# Reading an Antibody Interface, One Substitution at a Time

A tyrosine near the end of a helix gives this site its character: a broad aromatic ring set among charged neighbors. It belongs to the target, a Cro/C1-type HTH DNA-binding domain-containing protein, from a family best known for gripping DNA. The binder is an antibody Fv, a heavy-chain and a light-chain variable domain.

Target sequence: MGDLNRKICDYVATEWIGETQAKTEFALNHNIDEKTARRIYNDKNYTITLYTLNKICEARNIKLSEFFKLLDL

Starting design: VH: QVQLLQSGAELVRPGSSVKISCKASGYTFTDYVIHWVKQRPGQGLEWIGQIFPRRDSTHYNGNFRDKATLTADKSSSTAYMHLSSLTSEDSAVYFCARRADGNKAFKYWGQGTLVTVSA VL: DIQMTQSPASLSVSVGETVTITCRASENIDKKLIWYQQKQGKSPQLLVYAVSNLADGVPSRFSGSGSGTQYSLKINSLQSEDFGSYYCQHSYAFPKTFGAGTKLEIK

Computed backbone of the complex, before any changes:
């Protein structure tokens, strides 16, 4: 739940899901369930797993270390 | 059709504060981030930060973290920016903006709100 | 923060000339590069997104290119309505940053 989870989900929601607009298309392109994409986008209390975050980052050809730099932490 | 309508010009004294509004229409307010941009007279554009009403999330440019506070009222589809401890450096036009569909470019801009800080 | 270094700061050119404005990012921004045009006293207007995609209604005399840290906006056969200021912006990471701008004046 903590501040970090919130920042991760906020970034994915605003900067990545917002980039493509379509939650179904995002889910397909990032190898996650549509339900998961919807929860990241809509549910401010959703807790993302490292497994899910890693799948999203792999689909975008970015290392987890690089992802955390994008958050401005 | 997407529209962003900002509140009118402000003439204020140093040390005071101001709250600028940005009323959105023509789309579902909670589906899009609202960005805020500063432009000092004769100068370029500076990103202040963003607010995503659906998640109640904000992110600030570090230069504005102690200057600007972003809020949103979902019931009125209105974003607000509060600027505190005003100095002459805060005299500028302030824009709100929303991204395009399909990319993160700022396609829709408010008309701008001039803030003049004068003793 | 990713710094966007834009050059030149200003240009005076004649109608019909070709102009190139450059934008250098302090680190790779993976083509997350946007160009805006701003006329005096008006809000910025989207010109190019994702390096090379022209926004709706933008004439084909405008083109964008680049990758990595180096990006350019080119205006072929400049028209009188093209004067104003031009800004690059990245959308790669927080914070979002703009170039300092290029003021294009018609001679």
């Amino acid at each position: 739940m903590g501040d970090l989870n919130r920042k991760i989900c906020d970034y994915v929601a605003t900067e990545w899901i917002g980039e493509t607009q379509a939650k179904t298309e995002f889910a397909l392109n990032h190898n996650i369930d549509e339900k998961t994409a919807r929860r990241i986008y809509n549910d401010k209390n959703y807790t993302i797993t490292l497994y899910t975050l890693n799948k999203i980052c792999e689909a975008r050809n970015i290392k987890l270390s690089e992802f955390f730099k994008l958050l401005d932490l | 059709q997407v529209q962003l309508l900002q509140s009118g010009a402000e003439l204020v004294r140093p040390g005071s504060s101001v709250k600028i509004s940005c009323k959105a229409s023509g789309y579902t307010f909670t589906d899009y981030v609202i960005h805020w941009v500063k432009q000092r007279p004769g100068q370029g554009l500076e990103w202040i930060g963003q607010i995503f009403p659906r998640r109640d999330s904000t992110h600030y440019n570090g230069n504005f973290r102690d200057k600007a506070t972003l809020t949103a009222d979902k019931s009125s589809s209105t974003a607000y920016m509060h600027l505190s401890s005003l100095t002459s450096e805060d005299s500028a036009v302030y824009f709100c903006a929303r991204r395009a569909d399909g990319n993160k470019a700022f396609k829709y801009w408010g008309q701008g709100t001039l803030v003049t800080v004068s003793a | 923060d990713i710094q966007m270094t834009q050059s030149p700061a200003s240009l005076s050119v004649s109608v019909g000339e070709t102009v190139t404005i450059t934008c250098r990012a302090s680190e790779n921004i993976d083509k997350k590069l946007i160009w805006y045009q701003q006329k005096q006293g008006k809000s910025p207007q989207l010109l190019v997104y994702a390096v090379s995609n022209l926004a709706d209604g933008v004439p084909s005399r405008f083109s964008g290119s680049g990758s990595g840290t180096q990006y350019s906006l080119k205006i072929n056969s400049l028209q009188s309505e093209d004067f104003g200021s031009y800004y690059c912006q990245h959308s790669y990471a927080f914070p979002k940053t703009f170039g300092a701008g290029t003021k294009l004046e018609i001679k």

Residues are numbered sequentially along each chain, not by an antibody scheme. The tyrosine is the target's Tyr41. Around it lie acidic residues (Asp10, Glu15, Glu19, Glu66), basic ones (Arg6, Lys44, Arg60) and a greasy patch at Leu70 and Leu71.

All structures and binding effects described here come from computation; none has been measured, and whether any design really binds is unknown. Each step tests a change on the template, the best design so far. Try answering each problem before reading its solution.

## 1. Light-chain D30R

Problem: Asp30 sits in the first light-chain loop (CDR-L1) of the starting design, our first template, and has no steady contact with the target. What is the likely effect of replacing it with arginine?

Solution: Likely a gain in binding, so D30R is carried forward. The modelled Arg30 side chain forms a salt bridge with the target's Glu66 and hydrogen-bonds to the backbone of Asn61. Reversing the charge probably helps because an acidic residue could only repel Glu66, while a basic one can pair with it.

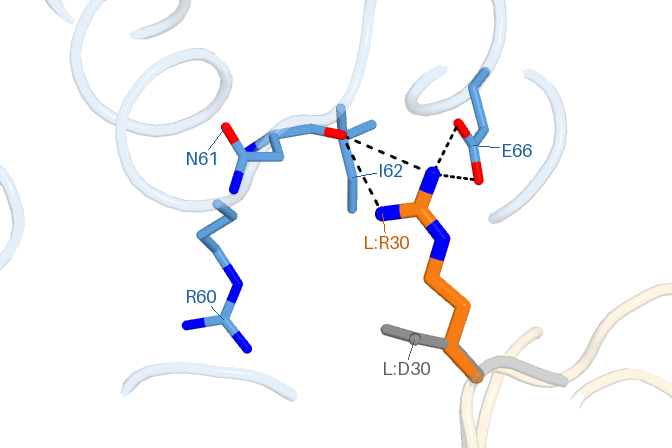
Light-chain D30R, with the old side chain in gray, the new one in orange and the target's Arg60, Asn61, Ile62 and Glu66 in blue. In every panel, a dashed line is a polar contact in that particular model; the text counts only contacts that most of the models share.

## 2. Heavy-chain R55N

Problem: Arg55, in the second heavy-chain loop (CDR-H2), is busy. Its side chain forms a salt bridge with the target's Asp10, packs against Cys9 and Asp10, and hydrogen-bonds to the backbone of Ile40 and Asp43. Its own backbone bonds to Arg6, whose like charge lies close. True or false: relative to the template, R55N would favor binding.

Solution: False; it is predicted to disfavor binding, and the template stays as it was. Asn55 keeps only a hydrogen bond to Asp10. Asparagine is shorter and uncharged, so it likely cannot replace the arginine's salt bridge or its wider reach.

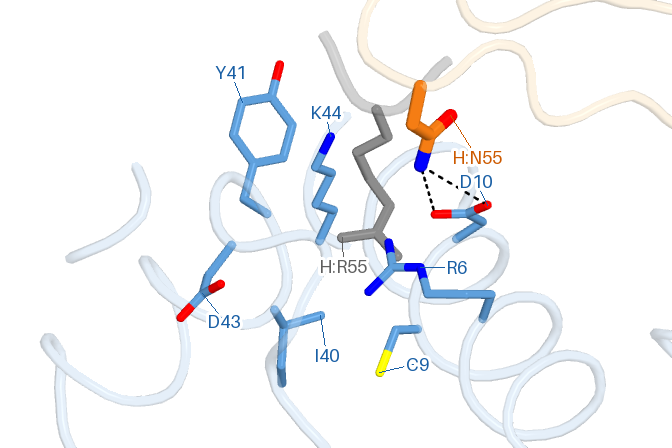
Heavy-chain R55N beside the target's Arg6, Cys9, Asp10, Ile40, Tyr41, Asp43 and Lys44.

## 3. Heavy-chain V33L/G102L

Problem: Two substitutions arrive together. Val33, in the first heavy-chain loop (CDR-H1), packs against the target's Thr14. Gly102, in the third (CDR-H3), only grazes Glu19, Thr20 and Gln21. Which better describes the V33L/G102L variant: a stronger binder than the template, or a weaker one?

Solution: A weaker one, by a large predicted margin; neither change is kept. The model cannot place either leucine reliably, so there are no new contacts to interpret. Both add bulk, which may crowd the interface, but this test cannot say which one does the harm.

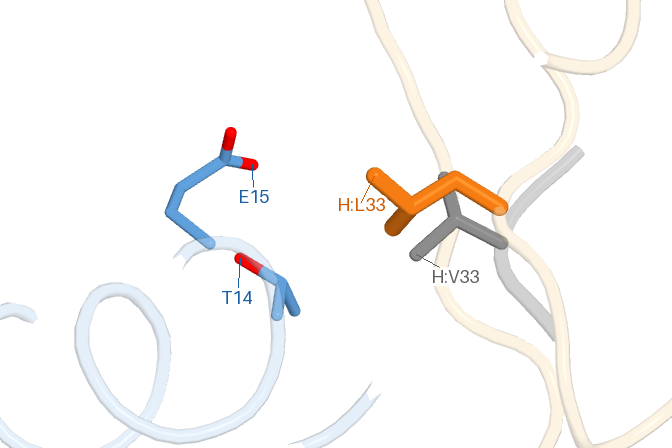
The V33L half of the heavy-chain pair, near the target's Thr14 and Glu15.

## 4. Heavy-chain F52Y

Problem: Phe52, in CDR-H2, packs against the target's Thr14 and Tyr41. Tyrosine keeps the ring and adds a hydroxyl. Categorise F52Y: affinity-enhancing, affinity-reducing, or affinity-neutral.

Solution: Affinity-reducing, the prediction says, and Phe52 stays. Tyr52 still packs against Thr14 but now meets Tyr41 through a hydrogen bond, while heavy-chain Gln50 loses its bond to Glu15. A likely reading is that the polar hydroxyl fits poorly where the plain ring was packed, and that the new bond does not repay the cost.

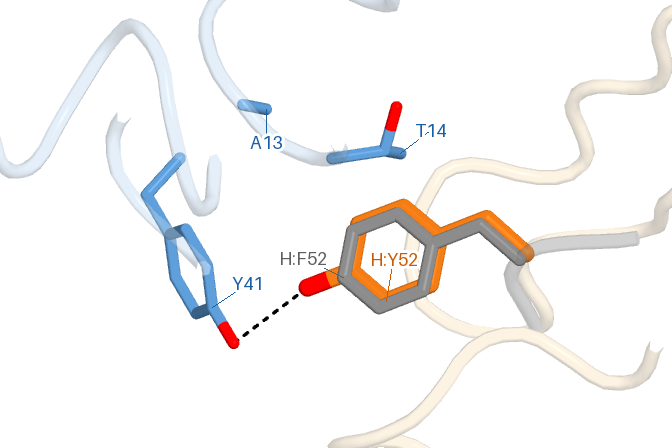
Heavy-chain F52Y against the target's Ala13, Thr14 and Tyr41.

## 5. Heavy-chain R54H

Problem: Arg54, also in CDR-H2, packs against the target's Tyr41 and Asn42 and hydrogen-bonds to Asn42. Classify the R54H variant as affinity-enhancing, affinity-reducing, or neutral toward the target.

Solution: Affinity-enhancing, as predicted, so R54H joins D30R in the template. His54 keeps all the arginine's contacts and adds a side-chain hydrogen bond to the backbone of Tyr41. Some contacts elsewhere disappear, including the bond from Arg55 to the backbone of Asp43. The gain may reflect an aromatic ring's suitability for packing beside Tyr41 while still offering polar atoms.

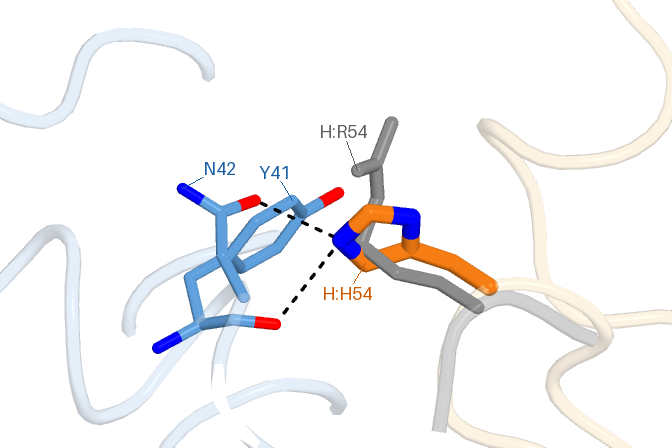
Heavy-chain R54H at the target's Tyr41 and Asn42.

## 6. Heavy-chain F52D

Problem: Back to Phe52, which still packs against the target's Thr14 and Tyr41. Say we engineered F52D into the binder, trading the ring for a small acid. Gain, loss, or no real change in binding?

Solution: Loss, according to the prediction; the template is unchanged. Asp52 touches and hydrogen-bonds to Thr14 but no longer reaches Tyr41. Heavy-chain Lys104 gains a salt bridge with Glu19, which evidently does not compensate. The likely cause is the loss of a large hydrophobic surface, consistent with F52Y, where added polarity also hurt.

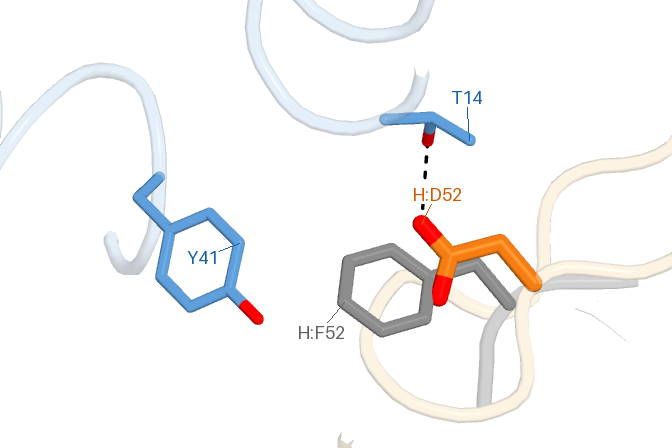
Heavy-chain F52D near the target's Thr14 and Tyr41.

## 7. Light-chain E27N/K32Y

Problem: Two CDR-L1 substitutions come as a pair. Glu27 has no steady contact with the target. Lys32 sits close to the target's Arg60, like charge facing like. What is the likely effect of E27N/K32Y?

Solution: Likely a gain in binding, and both changes enter the template alongside D30R and R54H. Tyr32 now hydrogen-bonds to Arg60, whereas Asn27 still has no steady contact. Removing the repulsion at Arg60 is a plausible reason, but the pair was tested only together, so the share owed to each is unknown.

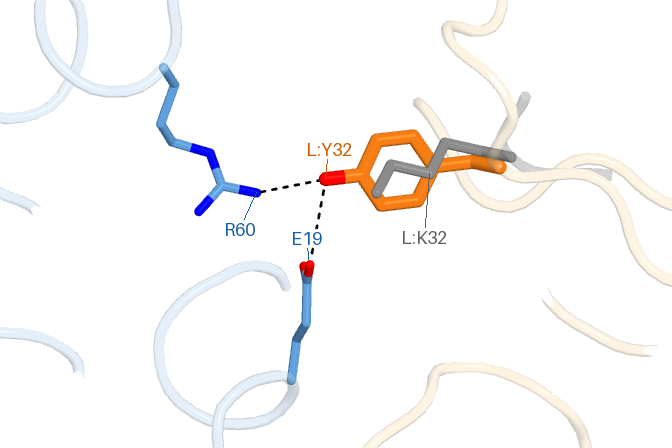
The K32Y half of the light-chain pair, with the target's Glu19 and Arg60.

## 8. Heavy-chain S57T

Problem: Ser57, in CDR-H2, packs against the target's Asp10. Threonine keeps the hydroxyl and adds one methyl group. True or false: relative to the template, S57T would favor binding.

Solution: False; it is predicted to disfavor binding, and Ser57 remains. Thr57 packs against Asp10 just as serine did, and the only other listed change is that Arg55 no longer sits close to Arg6. The contacts do not explain the loss. The extra bulk is a possible cause, no more.

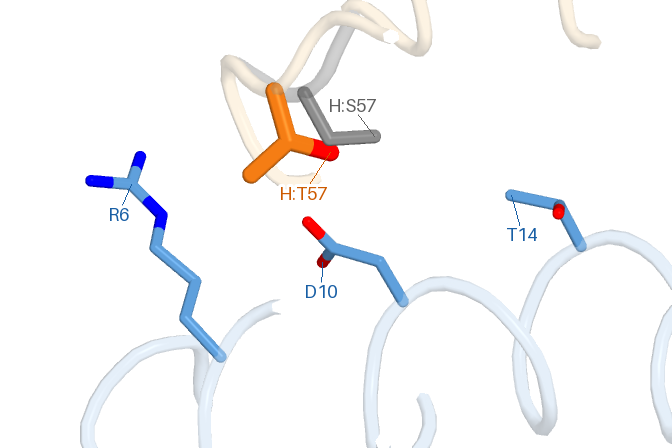
Heavy-chain S57T around the target's Arg6, Asp10 and Thr14.

## 9. Heavy-chain D56Q

Problem: Asp56, next door in CDR-H2, forms a salt bridge with the target's Lys44. Which better describes the D56Q variant: a stronger binder than the template, or a weaker one?

Solution: A weaker one, on the computed evidence, so Asp56 is retained. Gln56 leaves Lys44 and makes only glancing contact with Arg6. Heavy-chain Arg99 picks up a salt bridge with Glu19, yet the balance is still unfavorable. Glutamine carries no charge, so the lost pairing with Lys44 is the likely reason.

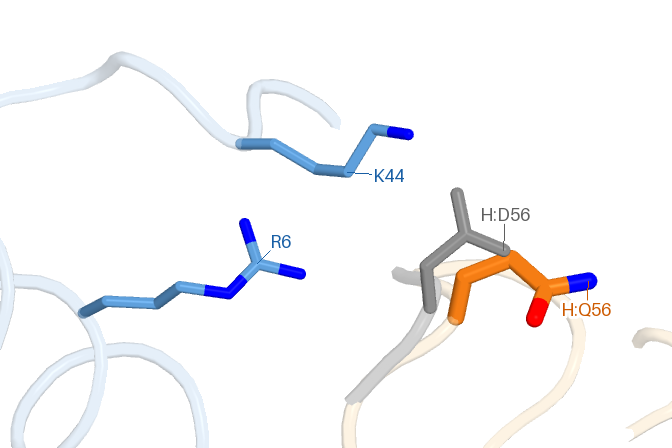
Heavy-chain D56Q between the target's Arg6 and Lys44.

## 10. Heavy-chain S57I

Problem: Ser57 still packs against the target's Asp10. Now a larger, fully hydrophobic side chain takes its place. Categorise S57I: affinity-enhancing, affinity-reducing, or affinity-neutral.

Solution: Affinity-reducing in the prediction; the template holds. Ile57 touches both Asp10 and Thr14, more than serine did. Around it, though, Gln50 loses its hydrogen bond to Thr14, and the backbone of Arg55 loses its bond to Arg6. The added bulk probably disturbs these neighbors.

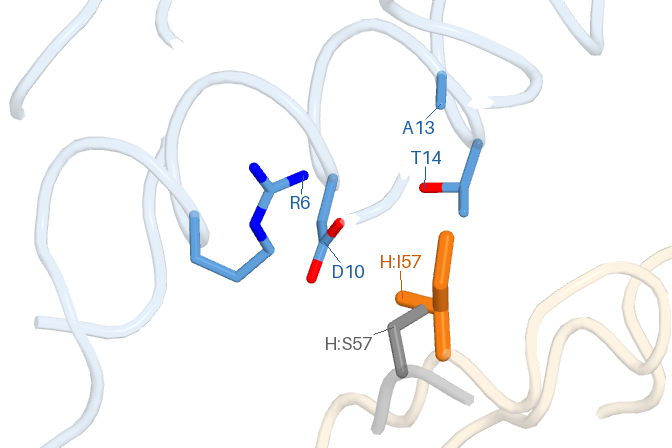
Heavy-chain S57I near the target's Arg6, Asp10, Ala13 and Thr14.

## 11. Heavy-chain R55T

Problem: In the current template, Arg55 keeps its salt bridge with the target's Asp10, its backbone bond to Arg6 and its side-chain bond to the backbone of Ile40, and packs against Cys9, Asp10 and Ala13. Classify the R55T variant as affinity-enhancing, affinity-reducing, or neutral toward the target.

Solution: Affinity-reducing, with a large predicted loss; Arg55 stays. Thr55 hydrogen-bonds to Asp10 and touches Lys44, but the salt bridge is gone, and Gln50 loses its bonds to Thr14 and Glu15. As with R55N, a short neutral side chain probably cannot do the work of a long, charged one.

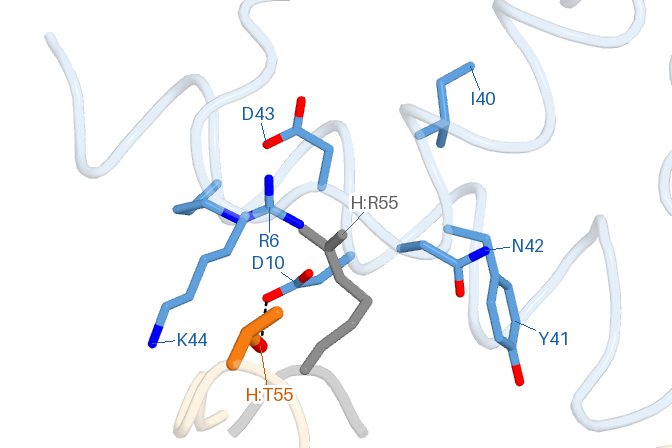
Heavy-chain R55T with the target's Arg6, Asp10, Ile40, Tyr41, Asn42, Asp43 and Lys44.

## 12. Light-chain F94L

Problem: Phe94, in the third light-chain loop (CDR-L3), packs against the target's Tyr11 and Glu15 and pairs backbone to backbone with Leu70. Say we engineered F94L into the binder. Gain, loss, or no real change in binding?

Solution: Loss, and a large one by prediction, so Phe94 is kept. Leu94 retains the backbone pairing and the contact with Tyr11 but gives up Glu15. Leucine is smaller and lacks an aromatic ring, so it likely fills this spot less well.

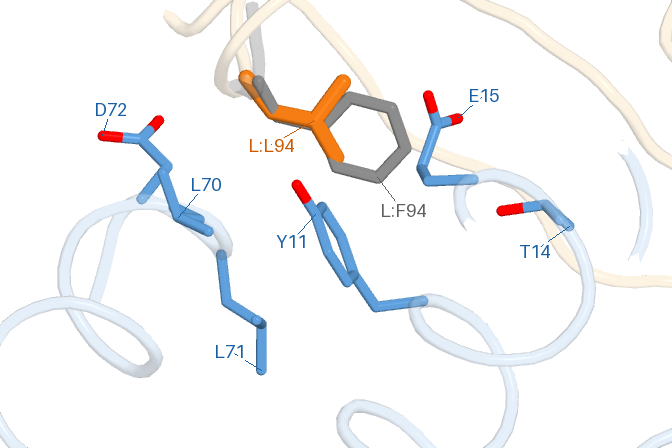
Light-chain F94L facing the target's Tyr11, Thr14, Glu15, Leu70, Leu71 and Asp72.

## 13. Heavy-chain H59R

Problem: His59, at the far end of CDR-H2, makes only slight contact with the target's Leu71 and Asp72. What is the likely effect of H59R?

Solution: Likely a loss in binding, and a large one; the histidine remains. Arg59 actually gains a side-chain hydrogen bond to the backbone of Leu71, and a basic residue near Asp72 might have been expected to help. The contacts leave this result unexplained.

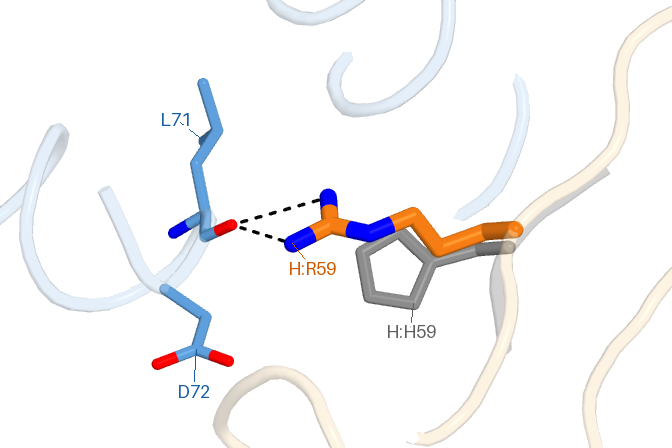
Heavy-chain H59R by the target's Leu71 and Asp72.

## 14. Heavy-chain G102R

Problem: Gly102, in CDR-H3, just grazes the target's Glu19 and Gln21. True or false: relative to the template, G102R would favor binding to the target.

Solution: False; binding is predicted to be about the same, and the template keeps its glycine. Arg102 grazes the same two residues and forms no salt bridge with Glu19. A charge that finds no firm partner probably has little to offer, though the position evidently tolerates the size.

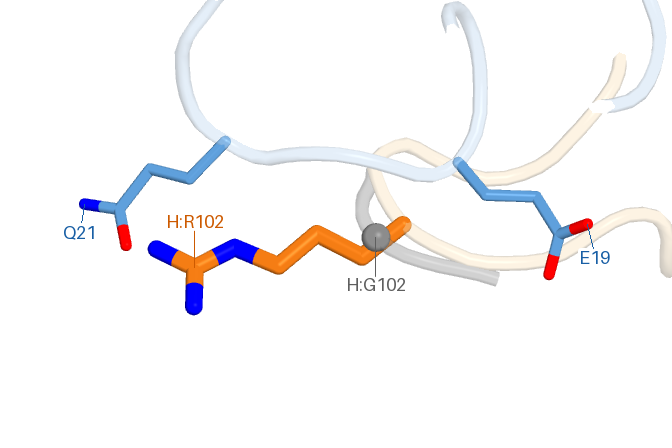
Heavy-chain G102R near the target's Glu19 and Gln21.

## 15. Light-chain A93V

Problem: Ala93, in CDR-L3, packs against the target's Leu70. Valine is also hydrophobic, only bulkier. Which better describes the A93V variant: a stronger binder than the template, or a weaker one?

Solution: A weaker one, with a large predicted drop; Ala93 stays. Val93 still packs against Leu70, but light-chain Arg30 loses its bond to the backbone of Asn61, and heavy-chain Gln50 its bond to Thr14. The extra size may push the chains slightly out of register.

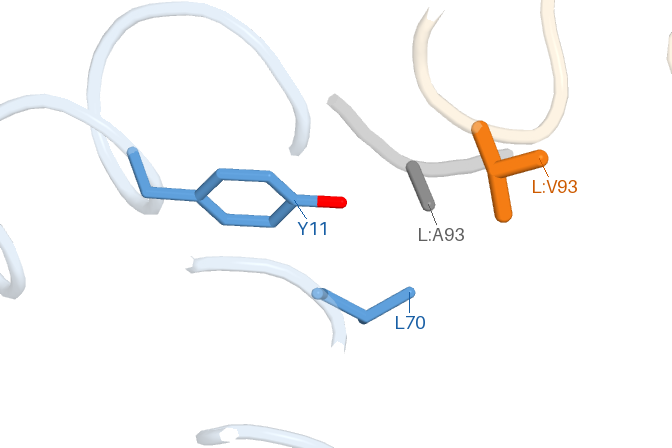
Light-chain A93V against the target's Tyr11 and Leu70.

## 16. Heavy-chain S57K

Problem: Ser57 packs against the target's Asp10, an acid that a lysine might pair with. Categorise S57K: affinity-enhancing, affinity-reducing, or affinity-neutral.

Solution: Affinity-reducing, and heavily so in the prediction; serine is kept. Lys57 cannot be placed reliably by the model, so no salt bridge can be claimed. Size is again the likeliest obstacle, as threonine and isoleucine were also unfavorable here.

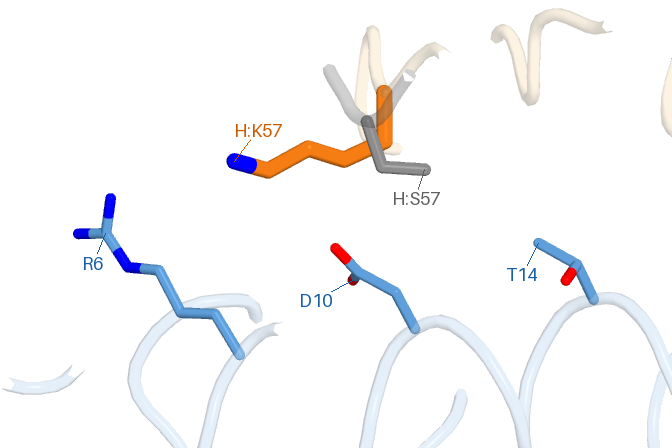
Heavy-chain S57K by the target's Arg6, Asp10 and Thr14.

## 17. Heavy-chain S57W

Problem: The same serine, touching the target's Asp10, now gives way to the largest side chain of all. Classify the S57W variant as affinity-enhancing, affinity-reducing, or neutral toward the target.

Solution: Affinity-reducing, with another large predicted loss, and Ser57 survives. Trp57 hydrogen-bonds to Asp10 and packs against it and Thr14. Meanwhile His54 loses its contacts with Tyr41, and Arg55 its packing against Cys9. The bulky ring likely gains its own contacts at its neighbors' expense.

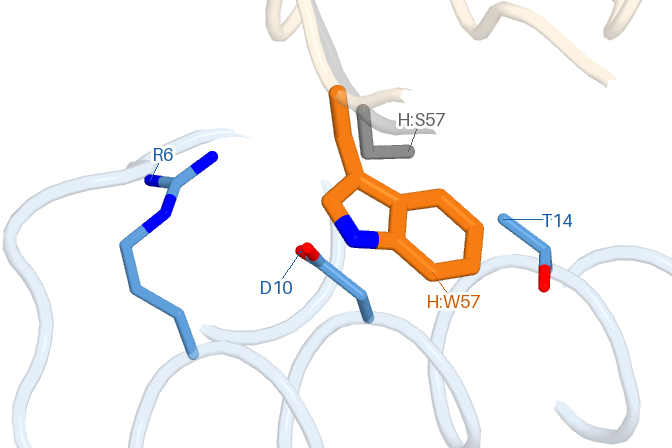
Heavy-chain S57W among the target's Arg6, Asp10 and Thr14.

## 18. Heavy-chain K104R

Problem: Lys104, in CDR-H3, forms a salt bridge with the target's Glu19, hydrogen-bonds to the backbone of Glu15 and packs against both residues. Say we engineered K104R into the binder. Gain, loss, or no real change in binding?

Solution: Loss, the prediction suggests, and the template keeps its lysine. Arg104 preserves the salt bridge and the backbone bond but no longer packs against Glu19, and it now lies close to Arg60. That repulsion between like charges is a plausible reason.

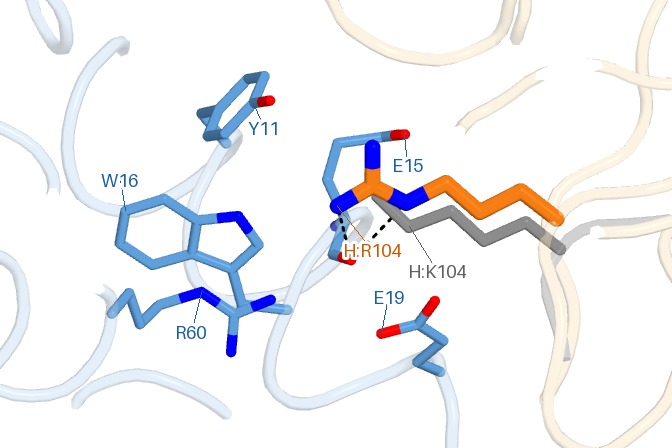
Heavy-chain K104R near the target's Tyr11, Glu15, Trp16, Glu19 and Arg60.

## The design that remains

The overall best is the template from step 7, carrying heavy-chain R54H and light-chain E27N, D30R and K32Y. It is predicted to bind far better than the starting design, and its interface is modelled with confidence.

Final design: VH: QVQLLQSGAELVRPGSSVKISCKASGYTFTDYVIHWVKQRPGQGLEWIGQIFPHRDSTHYNGNFRDKATLTADKSSSTAYMHLSSLTSEDSAVYFCARRADGNKAFKYWGQGTLVTVSA VL: DIQMTQSPASLSVSVGETVTITCRASNNIRKYLIWYQQKQGKSPQLLVYAVSNLADGVPSRFSGSGSGTQYSLKINSLQSEDFGSYYCQHSYAFPKTFGAGTKLEIK

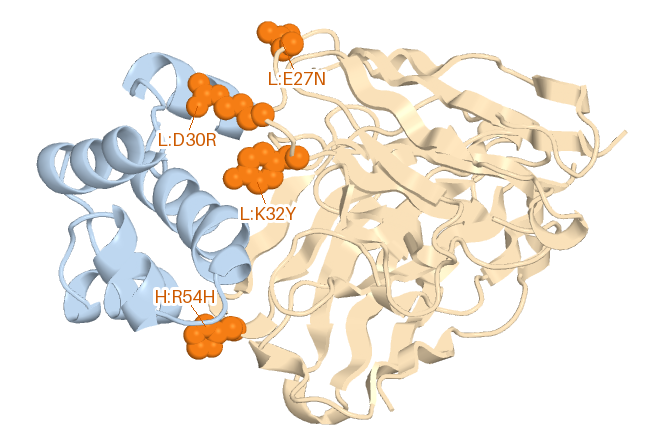
The whole final complex, with the target in pale blue, the binder in pale orange and the side chains that differ from the start as orange spheres.

## What this target wants from a binder

The predictions favor a heavy-chain CDR-H2 that does several distinct jobs. Position 55 wants a long, positively charged arginine for Asp10; both shorter, neutral replacements lose. Position 52 wants a plain phenylalanine against Thr14 and Tyr41, since a hydroxyl or an acid there is unfavorable. Histidine at 54 is preferred to arginine beside Tyr41 and Asn42, and an acid at 56 suits Lys44. Position 57 should stay as small as serine: all four larger residues tested lose, even those that gain contacts.

In CDR-H3, lysine at 104 serves Glu15 and Glu19 better than arginine does. Arginine at 102 changes little. The large loss from V33L/G102L cannot be assigned to either position. Histidine at 59 is best left alone, for reasons the contacts do not show.

On the light chain, the predictions favor arginine at 30 to meet Glu66, phenylalanine at 94 against Tyr11 and Glu15, and a small alanine at 93 over Leu70. Tyrosine at 32 looks better than a lysine facing Arg60, though it was tested only together with E27N.

The broader lesson is to match charges where a partner is in reach, keep like charges apart, and avoid adding bulk where the fit is already close. A new contact is not proof of a better binder: several substitutions here gained one and were still predicted to lose.